The target is ZapA from Alphaproteobacteria, a bacterial cell division protein. The site on it is mostly helical, with a patch of methionine, leucine and isoleucine side chains next to a charged stretch rich in aspartate and glutamate.

Target sequence: MPEVTIHIGGRGFEVSCQEGEESYLHSAAKMLDDEAQVLSDQIGRMPEARMLLMAGLMLADKTAAVEDRIKEVEAELAERMQELEALKNAPPPEPERVEVAVVPPQVTESLAELAARTEALAQQVEEQAAS

The starting design is a 73-residue minibinder that meets the site with two helices: SKAELIKRLKKRMKAFDRLMKLIFKSMIKEDEAAAGKGGSKKELRKKRKKYQSFLEMFRAKREARLERVKKSS

All the structures and binding changes here come from a computer model's judgment of predicted interfaces, and none is measured. Each step mutates the running best, which at first is the starting design.

## Step 1: F58->H

Here's my read on F58->H: probably no real difference in predicted affinity. On the binder's second helix, F58 rests against target D61, while the histidine leans on target M58 instead. One contact seems to stand in for the other, and F58 stays.

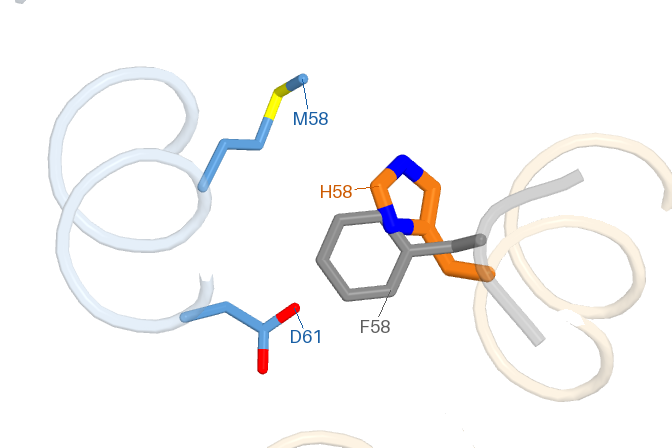
F58->H near target M58 and D61, with the old side chain gray, the new one orange and target residues blue. These views use one predicted model apiece and draw its polar contacts as dashes; the discussion ignores those that don't recur across predictions.

## Step 2: M20->R

The M20->R variant is predicted to bind far less strongly than the running best. M20, on the binder's first helix, lies against target M54, but with arginine there the model cannot place the binder reliably. The likely problem is a charge pushed into a greasy patch, where it loses contact with water. M20 stays.

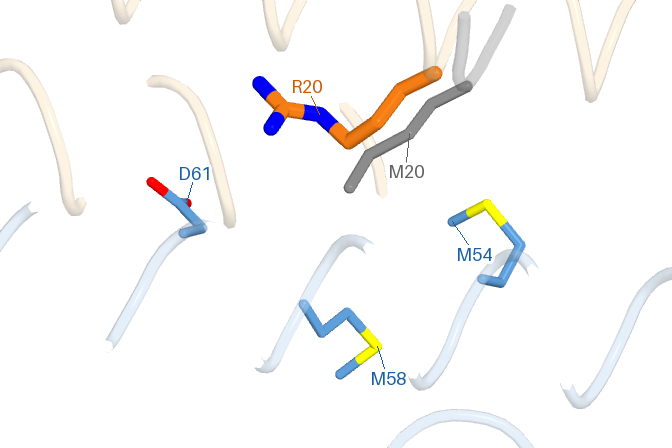
M20->R, with target M54, M58 and D61.

## Step 3: L19->Y, L22->R and R62->K

In summary, L19->Y, L22->R and R62->K leave predicted binding about level. Binder Y19 settles against target L57, which leucine only grazes, and position 22 has no lasting contact either way. Binder K62 keeps the salt bridge to target D61 but loses arginine's packing against it.

Elsewhere, binder F16, I23 and F58 lose their contacts with target A60, L53 and D61, respectively. Gains and losses may cancel, and the set is not kept.

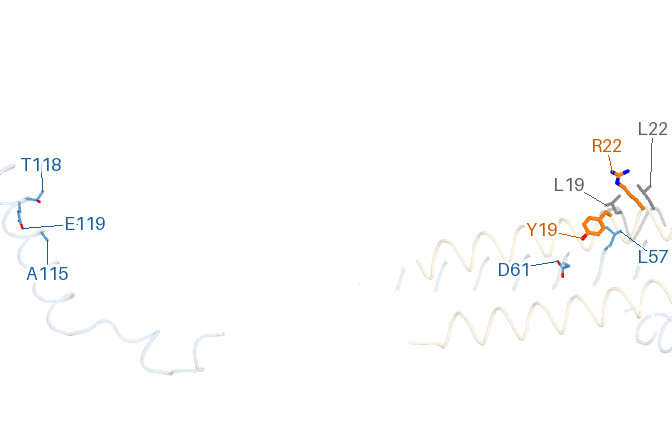
L19->Y and L22->R, with target L57, D61, A115, T118 and E119.

## Step 4: R68->K

Adding R68->K to the binder should leave modelled binding about the same. R68, on its second helix, sits near the similarly charged target R69, while lysine makes no persistent contact. Any repulsion relieved is apparently minor, so R68 remains.

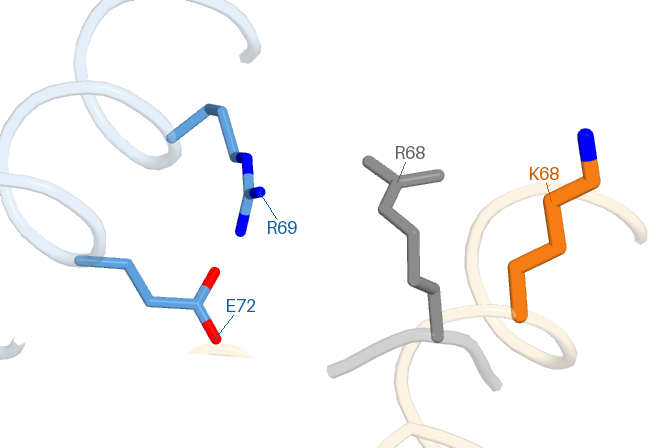
R68->K, with target R69 and E72.

## Step 5: F16->Y

My read on F16->Y is a probable gain in predicted affinity. On the binder's first helix, either ring lies against target A60 and D61, but the pose shifts and binder M20 picks up target L57. Tyrosine keeps the aromatic ring and adds a hydroxyl, which may suit the polar surroundings of an aspartate. This becomes the running best.

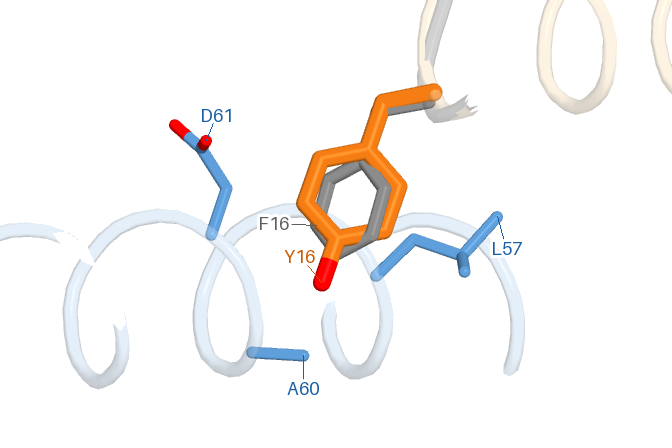
F16->Y, with target L57, A60 and D61.

## Step 6: R12->I, R65->K and R68->Y

It seems that the variant with R12->I, R65->K and R68->Y binds far less strongly in the model. In the running best, binder R12 touches target A64 and forms a salt bridge with D68, while binder R65 pairs with target D61 and touches A65. Binder R68 has no regular partner.

The variant has no dependable pose. Disrupted salt bridges are a plausible cause, but this step cannot single out a mutation. All three are dropped.

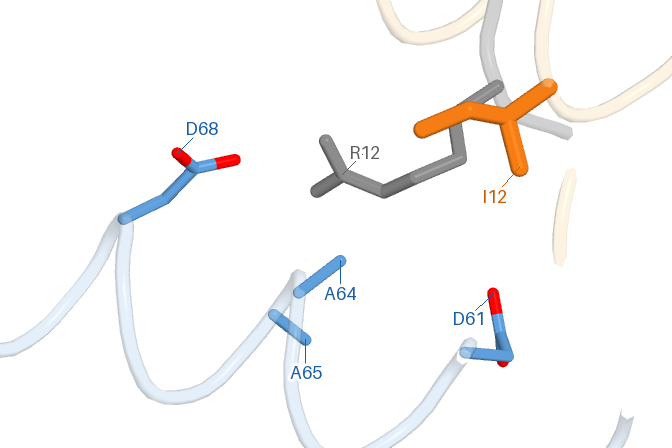
R12->I, with target D61, A64, A65 and D68.

## Step 7: R8->G

The short version for R8->G is no clear change in computed binding. Binder R8 lies near another positive charge, target K71, and glycine has no side chain to reach the target. The pose shifts, bringing binder L5 against target E72. The arginine looks dispensable, but without a gain it stays.

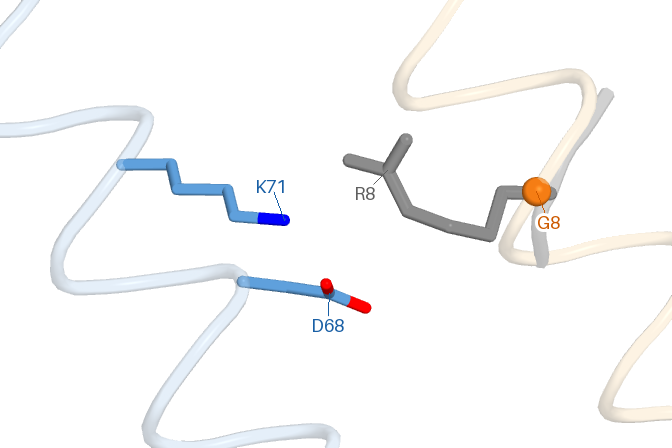
R8->G, with target D68 and K71.

## Step 8: R12->K

Putting R12->K into the binder is expected to weaken binding. Lysine preserves the salt bridge with target D68 but loses the packing on A64. The binder also moves, and its M20 and F58 now meet target M58. Charge alone appears insufficient here, and arginine's longer reach and flat tip may matter. R12 is retained.

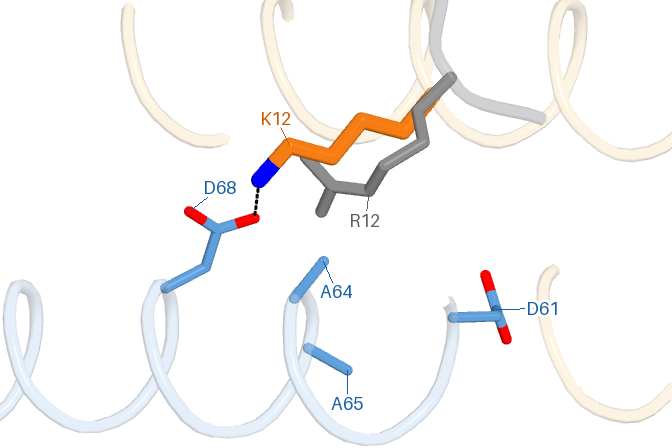
R12->K, with target D61, A64, A65 and D68.

## Step 9: M27->A, F54->Y and R68->E

Here's my read on M27->A, F54->Y and R68->E: probably a loss in predicted affinity. Binder A27 still touches target R50 but no longer reaches M46. Binder Y54 keeps phenylalanine's target neighbors, L39, Q42, I43, M54 and M58, and binder position 68 remains unengaged.

In the shifted pose, binder M20 trades target M54 and L57 for M58, and binder F24 leaves target I43. Binder D31 gains a salt bridge to target R50, and binder K47 a hydrogen bond to the backbone of target R45. Lost nonpolar packing, or a hydroxyl in an oily pocket, may outweigh those gains. The set is discarded.

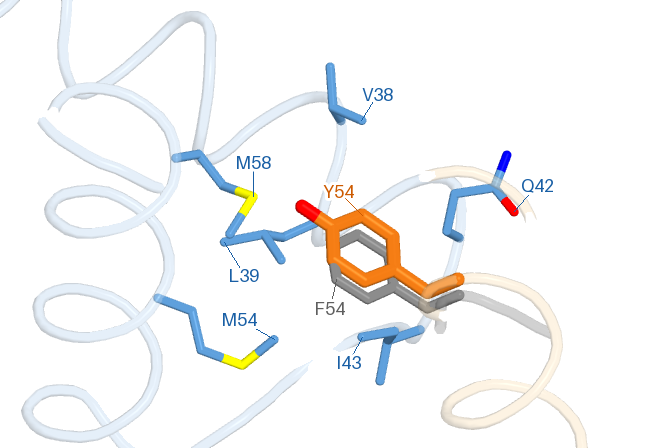
F54->Y, with target V38, L39, Q42, I43, M54 and M58.

## Step 10: S26->Y, M27->N and Y51->F

The variant with S26->Y, M27->N and Y51->F is predicted to bind much less strongly than the running best. Beforehand, binder S26 hydrogen-bonds to target R50, binder M27 lies against target M46 and R50, and binder Y51 touches target I43. Afterward, no trustworthy pose emerges. Crowding at 26 or added polarity at 27 could be responsible, though the effects cannot be separated. None is kept.

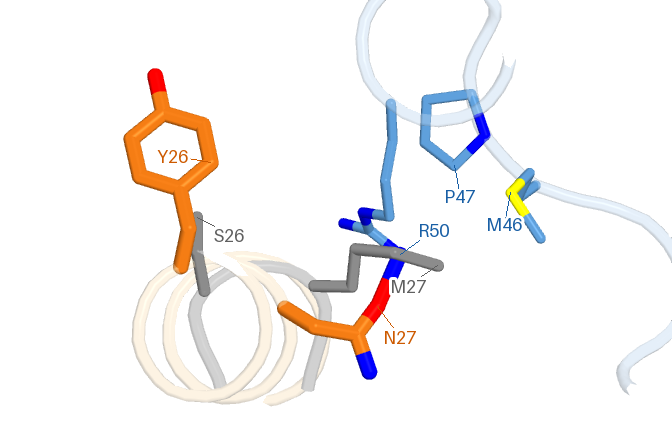
M27->N and S26->Y, with target M46, P47 and R50.

## Step 11: R65->K

In summary, R65->K moves predicted binding in no clear direction. Binder R65 has a salt bridge to target D61 and rests on A65, whereas lysine, in a shifted pose, only brushes that alanine. This bridge seems to contribute little, which points toward the other mutations in step 6. The running best is unchanged.

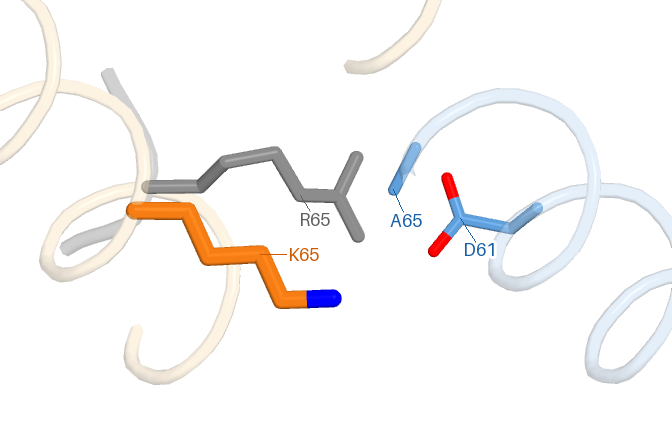
R65->K, with target D61 and A65.

## Step 12: R62->Y

Adding R62->Y to the binder should make binding much tighter, according to the prediction. On its second helix, R62 lies against target D61 and forms a salt bridge with it. Tyrosine keeps the packing and offers a hydrogen bond instead. The pose shifts, and binder M20 lets go of target L57.

Lysine at this position brings no gain within the step 3 set, so a rigid ring with a hydrogen bond donor may suit this aspartate better than a flexible positive chain. Y62 joins Y16 in the running best.

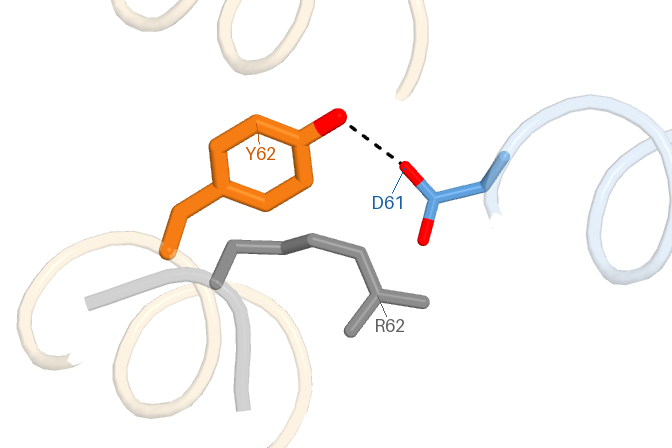
R62->Y, with target D61.

## Step 13: M20->Y, K50->L and M57->R

I read M20->Y, K50->L and M57->R as a probable gain in modelled affinity. Binder Y20 covers target L57 as well as M54. Binder L50 touches target I43 as lysine does, but without the charge, and binder R57 presses on target Q42, which methionine hardly reaches.

Binder Y16 also gains a hydrogen bond to the backbone of target D61, while binder I23, F54 and F58 lose target R50, L39 and D61, respectively. Better coverage of the nonpolar patch may explain the gain, but no single mutation can claim it. All three are carried forward.

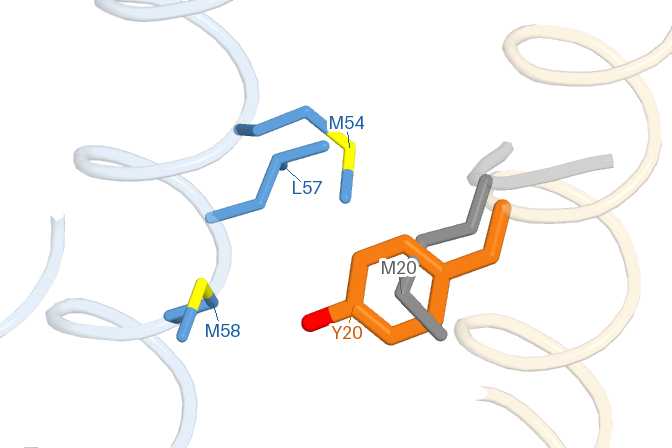
M20->Y, with target M54, L57 and M58.

## Step 14: R8->F, R12->H and Y16->L

It seems that the variant with R8->F, R12->H and Y16->L binds far more weakly in the model. In the running best, binder R8 and R12 both form salt bridges with target D68. Binder F8 finds no stable partner, and H12 leaves target A64 and only skims D61. Binder L16 still touches target L57 and D61 but lacks the backbone hydrogen bond.

Binder Y62 also loses target D61 and binder L5 loses target E72, although binder R65 gains target A65. Losing so many polar links to the acidic stretch probably explains the drop, and the set is rejected.

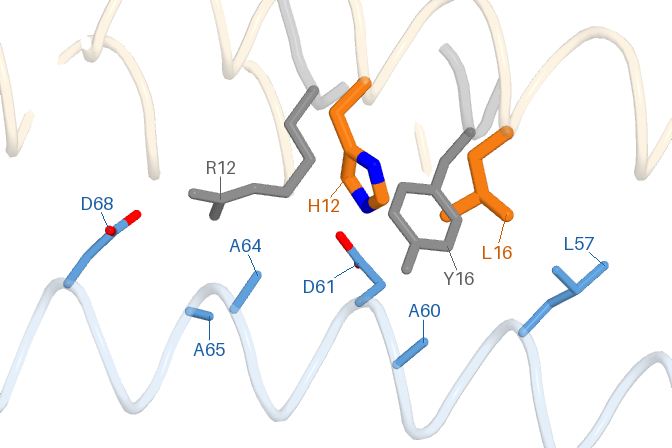
Y16->L and R12->H, with target L57, A60, D61, A64, A65 and D68.

## Step 15: R12->M

For R12->M, the direction of predicted binding is downward. Methionine is long but uncharged, so the binder loses this salt bridge to target D68 and keeps only faint contact with A64. Length without charge does not seem to be enough either, and R12 stays.

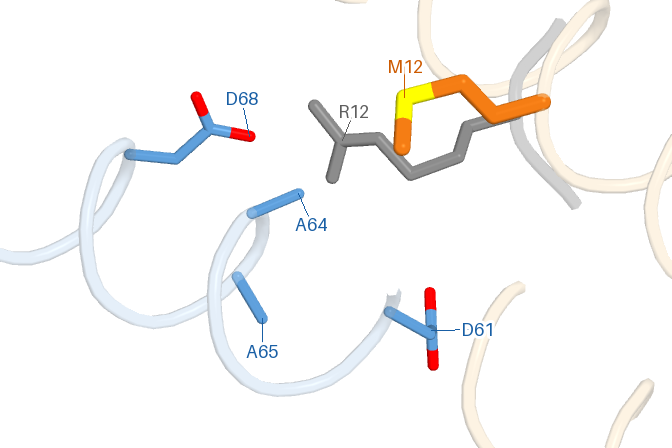
R12->M, with target D61, A64, A65 and D68.

## Step 16: L9->I, E43->R and R45->A

Adding L9->I, E43->R and R45->A should make little difference to computed binding. Binder I9 sits more firmly against target D68 than leucine does, and binder R65 gains contact with target A65. Binder positions 43 and 45, on the second helix, hold no consistent contact before or after. The extra packing appears to count for little, and the set is left behind.

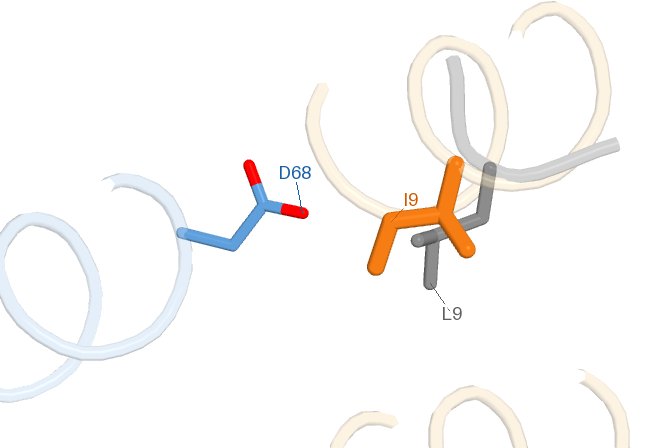
L9->I, with target D68.

## Step 17: R12->L

Here's my read on R12->L: probably a large loss in predicted affinity. The salt bridge to target D68 and the packing on A64 vanish, and in a shifted pose the leucine meets target L114 and A115 instead. Binder Y16 gains a hydrogen bond to the backbone of target L57, while binder L5 loses target E72. The arginine may help position the binder on the site, and it is kept.

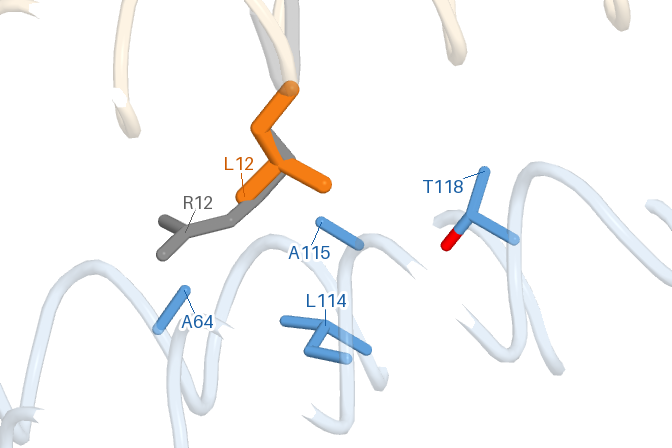
R12->L, with the old binder laid onto the new pose and target A64, L114, A115 and T118 drawn.

## Step 18: K61->M

The K61->M variant is predicted to bind about as strongly as the running best. Binder K61, on the second helix, has no sustained contact, and methionine merely grazes target D61. The position looks peripheral, and the mutation is not adopted.

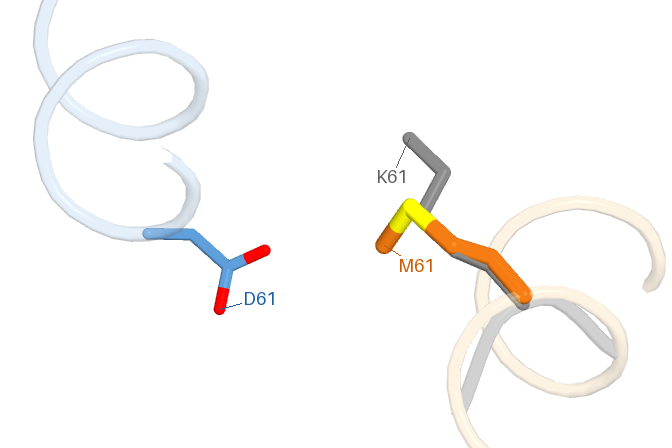
K61->M, with target D61.

## What the predictions favor

The overall best is the design from step 13, which carries F16->Y, M20->Y, K50->L, M57->R and R62->Y. Its interface is modelled with confidence, and it is predicted to bind far better than the starting design.

Final sequence: SKAELIKRLKKRMKAYDRLYKLIFKSMIKEDEAAAGKGGSKKELRKKRKLYQSFLERFRAKYEARLERVKKSS

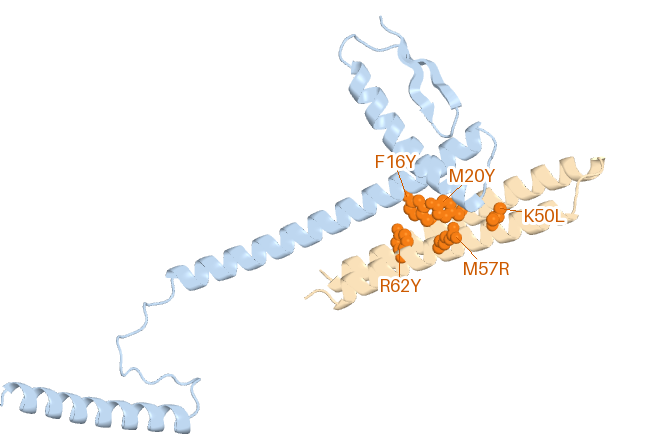
The final complex, with the target pale blue, the binder pale orange and side chains that differ from the start as orange spheres.

Along the acidic stretch, the predictions favor tyrosines at binder positions 16 and 62, each packing against target D61 and hydrogen-bonding to it. Each improves predicted binding as a single mutation. They also favor arginine at binder position 12, spanning target A64 and D68, where lysine, methionine and especially leucine fall short. Binder positions 8, 58, 61, 65 and 68 tolerate the single mutations tried.

Over the nonpolar patch of target I43, M46, L53, M54, L57 and M58, the favored design places aromatic and aliphatic side chains: L19, Y20, I23, F24, M27, L50, Y51 and F54. At the edges, binder S26 and E30 make polar links to target R50, and binder R57 rests on target Q42. Support for these comes mostly from contacts and grouped mutations, so it is less certain.

The predictions argue against replacing binder R12 or putting arginine at position 20. More tentatively, they disfavor losing the ring at binder position 16, adding bulk at 26, or making 27 small or polar.